# Reshaping an antibody against a bacterial methyltransferase domain-containing protein

We began with an antibody Fv, its heavy-chain and light-chain loops resting against a largely loop-formed surface of a bacterial methyltransferase domain-containing protein.

The target: MATLEFGEEGARQVERTYATPDVVAQRAQVLALLAPQAGERVLDIGSGPGYLAESIADAVGPTGAVHGLDPSEAMNALAKARCTSRPWVHIQ

The starting design: VH: EVQLLESGGGLVQPGGSLRLSCAASGFTFSDHRMSWVRQAPGKGLEWVSTINEDGSYSYDAESVKGRFTISRDNSKNTLYLQMNSLRAEDTAVYYCAKLEEVIVGFRENNIFAPWGQGTLVTVSS VL: QSALTQPRSVSGSPGQSVTISCTGTRSDVGNLNYVSWYQQHPGKAPKVIIYDVSKRPSGVPDRFSGSKSGNTASLTISGLQAEDEADYYCSAIGKYGHLFGGGTKVTVL

All structures and binding effects here came from computation, and none from experiment. Numbering runs sequentially along each chain.

Heavy-chain E53 and E108 formed salt bridges with target R41, while heavy-chain R107 and light-chain Y34 held target E40. CDR-L3 followed the target from D58 to T63, and heavy-chain Y57 leaned on target P87 and W88. This was our first working design.

## Round 1: CDR-H3

Our note on heavy-chain F106→M: predicted affinity stayed as it was. The phenylalanine had only grazed target R41, V42 and L43, and methionine found no lasting contact, so there was probably little to lose. The edit was set aside.

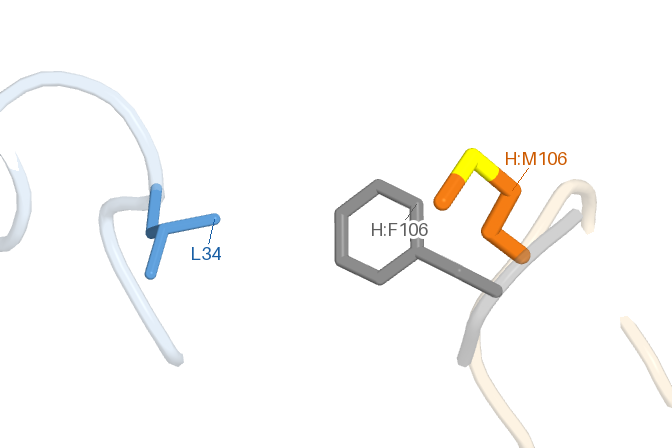
Heavy-chain F106→M beside target L34, with the old side chain gray, the new one orange and the target blue. These views use one predicted model apiece and draw its polar contacts as dashes; the text follows the consensus of the predictions, so the two can differ.

## Round 2: CDR-L3

Light-chain Y96→M was expected to leave binding unchanged. Methionine rested on target P62 as tyrosine had, suggesting that this contact needed no aromatic ring. Heavy-chain Y57 gained a hydrogen bond to that proline's backbone, but the working design stood.

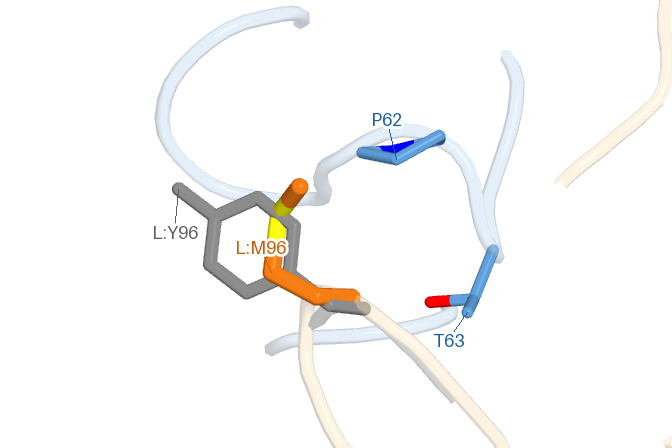
Light-chain Y96→M with target P62 and T63.

## Round 3: CDR-L1 and CDR-L3

Under light-chain Y34→K and K95→N, predicted affinity fell sharply. The tyrosine had hydrogen-bonded to target E40. The original lysine had lain along target A59 and G61, bonding to T63 and the backbone of D58. The variant could not be placed reliably, so we could neither see what replaced those contacts nor divide the blame. Both edits were dropped.

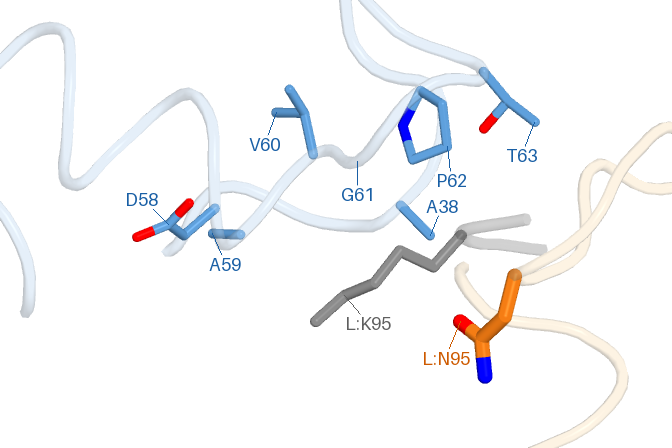
Light-chain K95→N with target A38 and D58 through T63.

## Round 4: CDR-H3 and CDR-L3

Once heavy-chain E101→D and light-chain G94→S were introduced, modelled binding was neither tighter nor weaker. The glutamate had brushed target R41, and the shorter aspartate lost that touch. Serine preserved glycine's backbone hydrogen bond to target T63, while the bond to target Q37 passed from light-chain N31 to N33. Neither edit was kept.

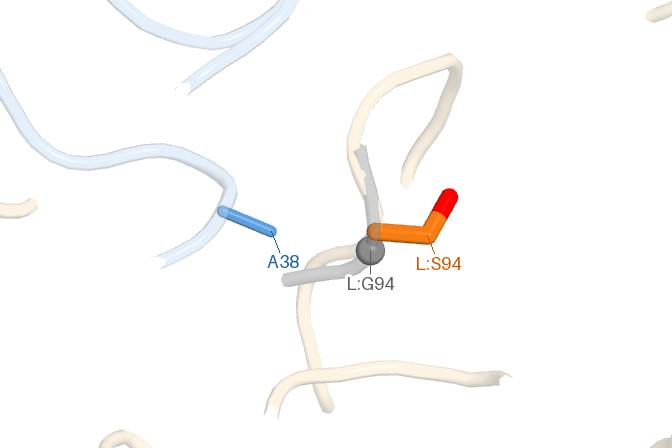
Light-chain G94→S beside target A38.

## Round 5: CDR-L1

As for light-chain G30→S, it left predicted affinity where it was. Glycine had skimmed target A38, and serine merely skimmed Q37, its hydroxyl finding no bonding partner on the target. The glycine stayed.

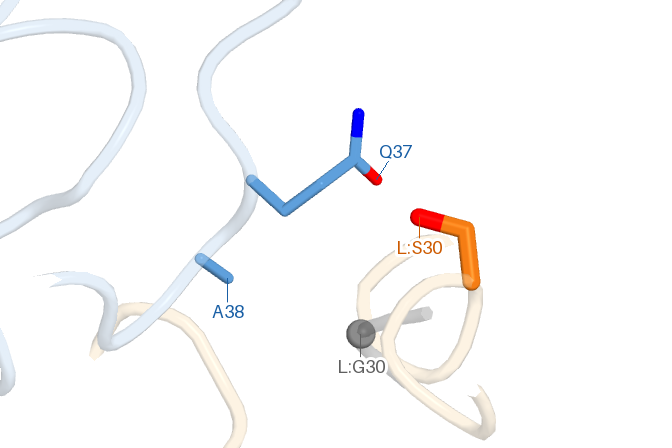
Light-chain G30→S with target Q37 and A38.

## Round 6: CDR-L3

Light-chain I93→V was expected to make little difference to binding. Both branched side chains nestled against target G39 and T63, so isoleucine's extra carbon seemed dispensable. The working design was unchanged.

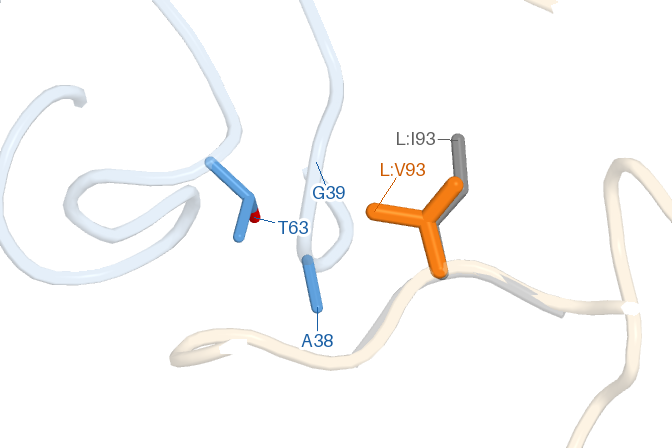
Light-chain I93→V with target A38, G39 and T63.

## Round 7: CDR-L3

Under light-chain G94→T, computed affinity held steady. Threonine, like glycine and serine, bonded to target T63 through its own backbone, which plausibly explained the tolerance here. A hydrogen bond to the backbone of target G64 shifted from heavy-chain Y57 to R33. The edit was not retained.

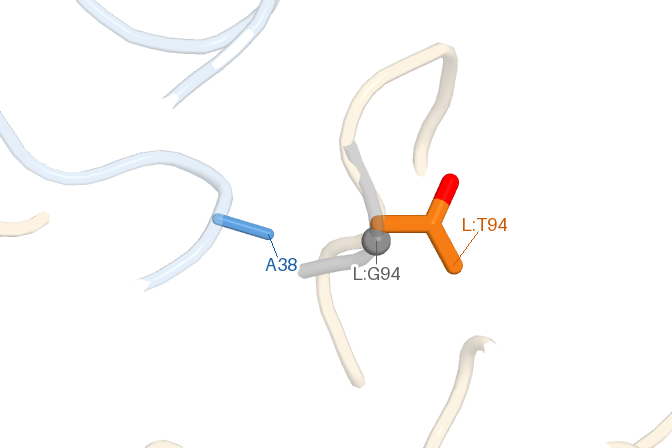
Light-chain G94→T beside target A38.

## Round 8: CDR-L3

With light-chain K95→Y in place, the antibody was predicted to bind about as before. Tyrosine kept hydrogen bonds to target D58 and T63, though the backbone-to-backbone pairing with T63 went. Where lysine had covered target A59 and G61, the ring spread over A38 and V60 through P62, while light-chain Y96 lost contact with that proline. The positive charge appeared unnecessary, but with no gain, lysine remained.

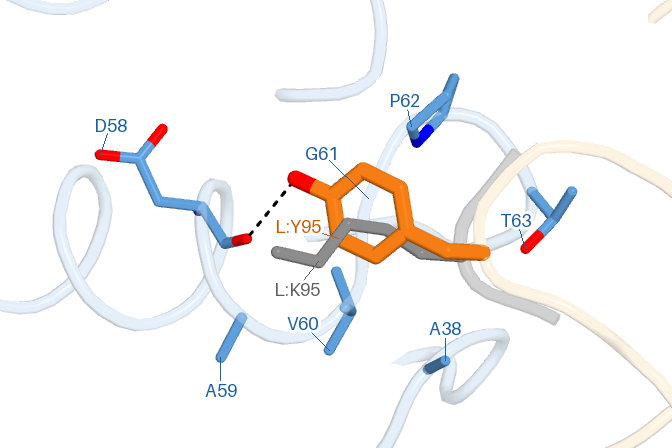
Light-chain K95→Y with target A38 and D58 through T63.

## Round 9: CDR-H3

Our note on heavy-chain F106→T: no real change in predicted affinity. Of the target residues phenylalanine had grazed, threonine reached only R41, and faintly. Aromatic, flexible and small polar side chains had now fared alike here, and phenylalanine stayed.

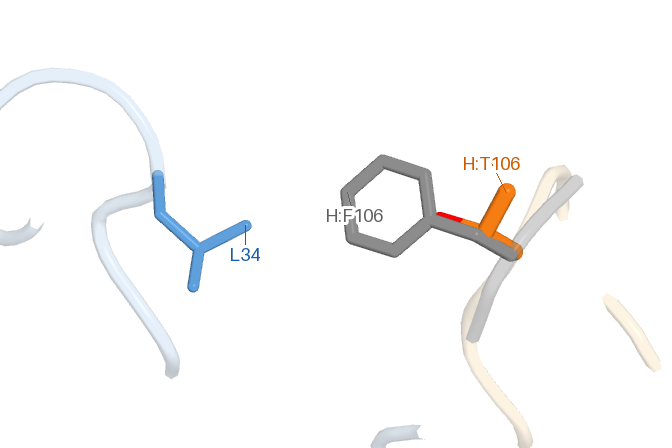
Heavy-chain F106→T beside target L34.

## Round 10: CDR-H3

Heavy-chain N110→E was expected to improve binding. Asparagine had scarcely reached target R41, whereas glutamate settled against it. The longer side chain and its negative charge both plausibly suited that arginine. This variant became the working design.

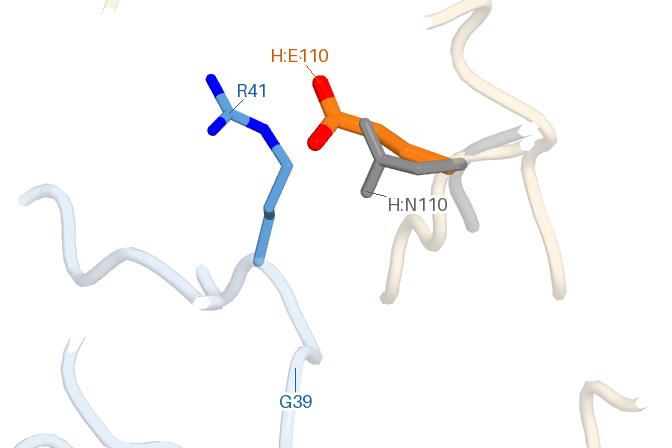
Heavy-chain N110→E with target G39 and R41.

## Round 11: CDR-H1 and CDR-L1

Under heavy-chain R33→W and light-chain N31→G, predicted affinity dropped steeply. Tryptophan lay against target R41 and removed a nearby like charge, which might sound helpful. But the old arginine's hydrogen bond to the backbone of target T63 vanished, and heavy-chain Y59 came away from target P62.

Light-chain N31 had by then only a glancing contact with target Q37, and glycine had none that lasted. The heavy-chain edit therefore looked the likelier cause, although it was never tested alone. Both were discarded.

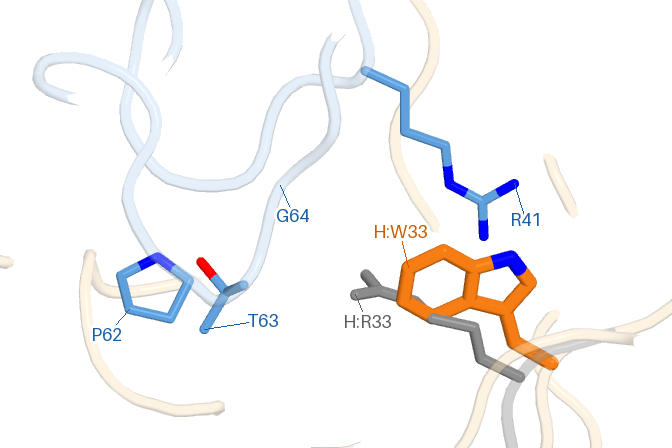
Heavy-chain R33→W with target R41, P62, T63 and G64.

## Round 12: CDR-H3

Once heavy-chain E108→R was introduced, the antibody became neither a tighter nor a weaker predicted binder. Reversing the charge cost the salt bridge and packing with target R41, yet the hydrogen bond between their backbones survived. Perhaps nearby acidic residues already satisfied the target's arginine. The glutamate stayed.

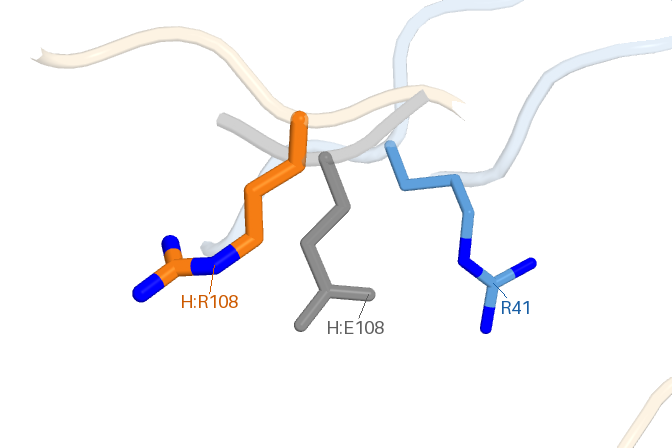
Heavy-chain E108→R beside target R41.

## Round 13: CDR-L1

As for light-chain N31→F, computed affinity was much the same. The ring pressed against target Q37, which asparagine had hardly touched, but covering that polar side chain apparently earned little. The edit was not carried forward.

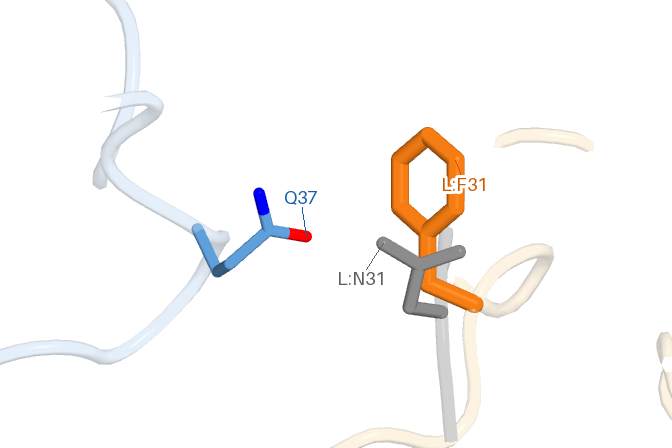
Light-chain N31→F beside target Q37.

## Round 14: CDR-L3

Light-chain I93→L and G97→L were expected to weaken binding greatly. Isoleucine had fitted against target G39 and T63, with glycine just brushing the latter. No dependable bound arrangement emerged for the variant. Altered branching or added bulk might have disturbed the loop, but we had no contacts to confirm it. The pair was dropped.

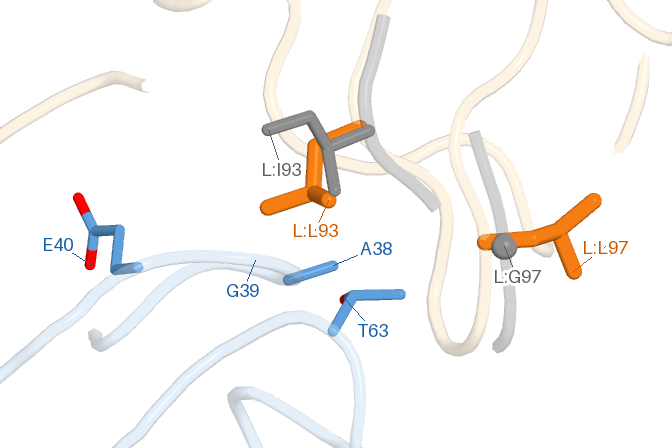
Light-chain I93→L and G97→L, overlaid on the earlier design's pose, with target A38, G39, E40 and T63.

## Round 15: CDR-L3

Under light-chain Y96→T, predicted affinity held level. Threonine met target P62 just as tyrosine and methionine had, so even a small side chain seemed sufficient. The tyrosine remained.

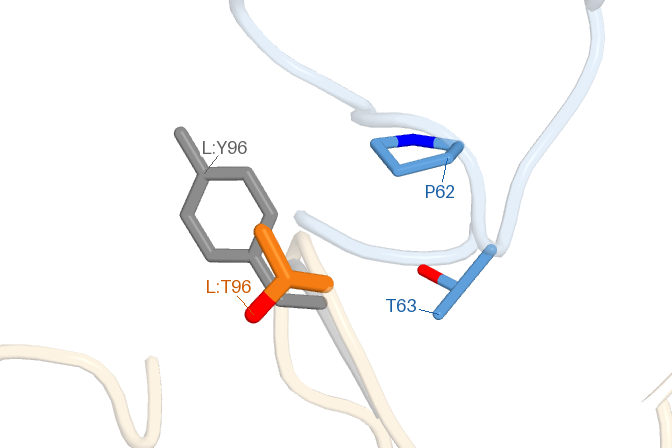
Light-chain Y96→T with target P62 and T63.

## Round 16: CDR-H2

Once heavy-chain Y57→F was introduced, modelled binding became tighter. The ring stayed on target P87 and W88, while removing the hydroxyl ended its hydrogen bonds to the backbone of target P62 and G64. Heavy-chain R33 then bonded to that glycine's backbone, and may have been the better partner for it. The edit joined the working design.

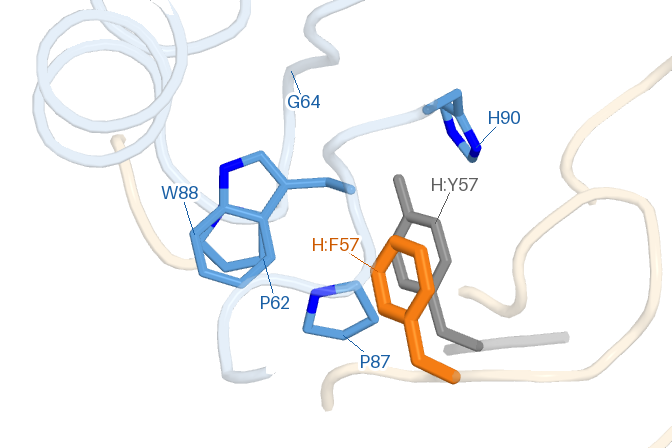
Heavy-chain Y57→F with target P62, G64, P87, W88 and H90.

## Round 17: CDR-H3 and CDR-L3

Our note on heavy-chain N109→I with light-chain G97→E: predicted affinity improved. Asparagine had only skirted target G39, whereas isoleucine lay against E40, perhaps along its nonpolar stem. The new glutamate, like glycine before it, hardly met target T63. Nearby, light-chain H98 closed onto that threonine, and light-chain N33 gained a hydrogen bond to target Q37. Neither edit could be credited alone, and both were carried forward.

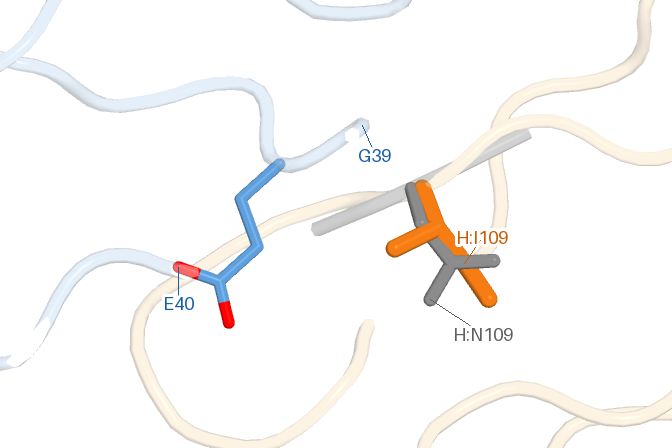
Heavy-chain N109→I with target G39 and E40.

## Round 18: CDR-H2 and CDR-H3

Heavy-chain N52→Q and R107→M were expected to leave binding as it was. Glutamine hydrogen-bonded to target H90, where the shorter asparagine had made no stable contact. Methionine still rested on target E40, but gave up arginine's salt bridge there and its bonds to the backbone of target L34 and A35. Gain and loss may have cancelled, or both may have been small. Neither edit was kept.

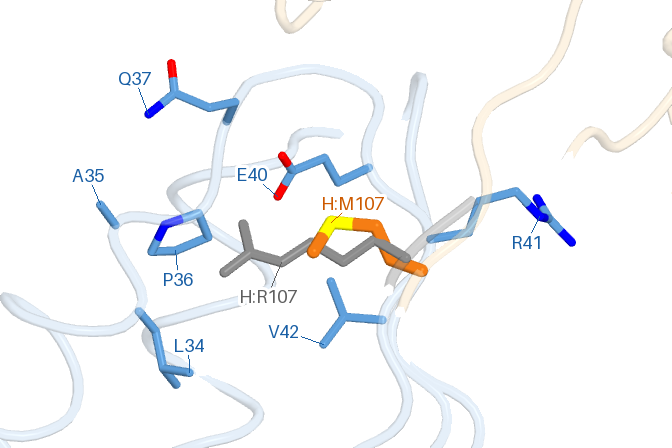
Heavy-chain R107→M with target residues including L34, A35 and E40.

## What this target wanted

The best design came from round 17. It carried heavy-chain Y57→F, N109→I and N110→E with light-chain G97→E, and was predicted to bind far better than the start, with a confidently modelled interface.

Its sequence: VH: EVQLLESGGGLVQPGGSLRLSCAASGFTFSDHRMSWVRQAPGKGLEWVSTINEDGSFSYDAESVKGRFTISRDNSKNTLYLQMNSLRAEDTAVYYCAKLEEVIVGFREIEIFAPWGQGTLVTVSS VL: QSALTQPRSVSGSPGQSVTISCTGTRSDVGNLNYVSWYQQHPGKAPKVIIYDVSKRPSGVPDRFSGSKSGNTASLTISGLQAEDEADYYCSAIGKYEHLFGGGTKVTVL

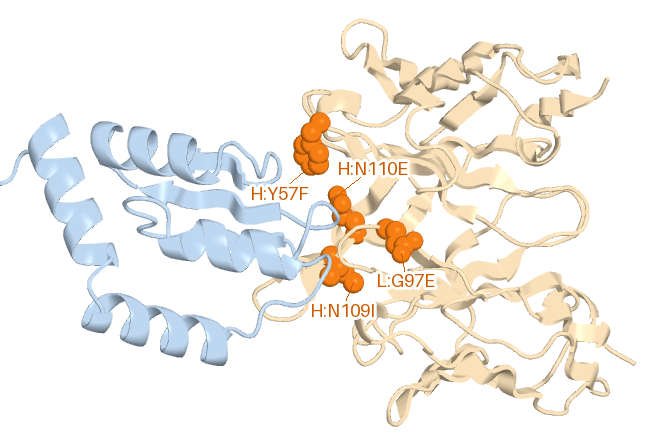
The final complex, with the target pale blue, the binder pale orange and side chains that differ from the start as orange spheres.

So what did the predictions favor? Around target R41, they favored acidic side chains: heavy-chain E53, E101 and E110 ended with salt bridges, while heavy-chain 108 paired through its backbone and tolerated charge reversal. Target E40 took polar partners in heavy-chain R107 and light-chain Y34, with hydrophobic support from heavy-chain I109. Beside target P87 and W88, they preferred a ring without a hydroxyl at heavy-chain 57.

The target's P62 to G64 loop took hydrogen bonds from heavy-chain R33 and the backbone of light-chain 94 and 95, with isoleucine or valine fitting at light-chain 93. The substitutions tried at heavy-chain 106 and light-chain 30, 94 and 96 mattered little.

The predictions argued against three paired edits: light-chain Y34→K with K95→N, light-chain I93→L with G97→L, and heavy-chain R33→W with light-chain N31→G. Each altered a partner of target T63, so they favored preserving the fit around that residue while building up contact with target E40 and R41.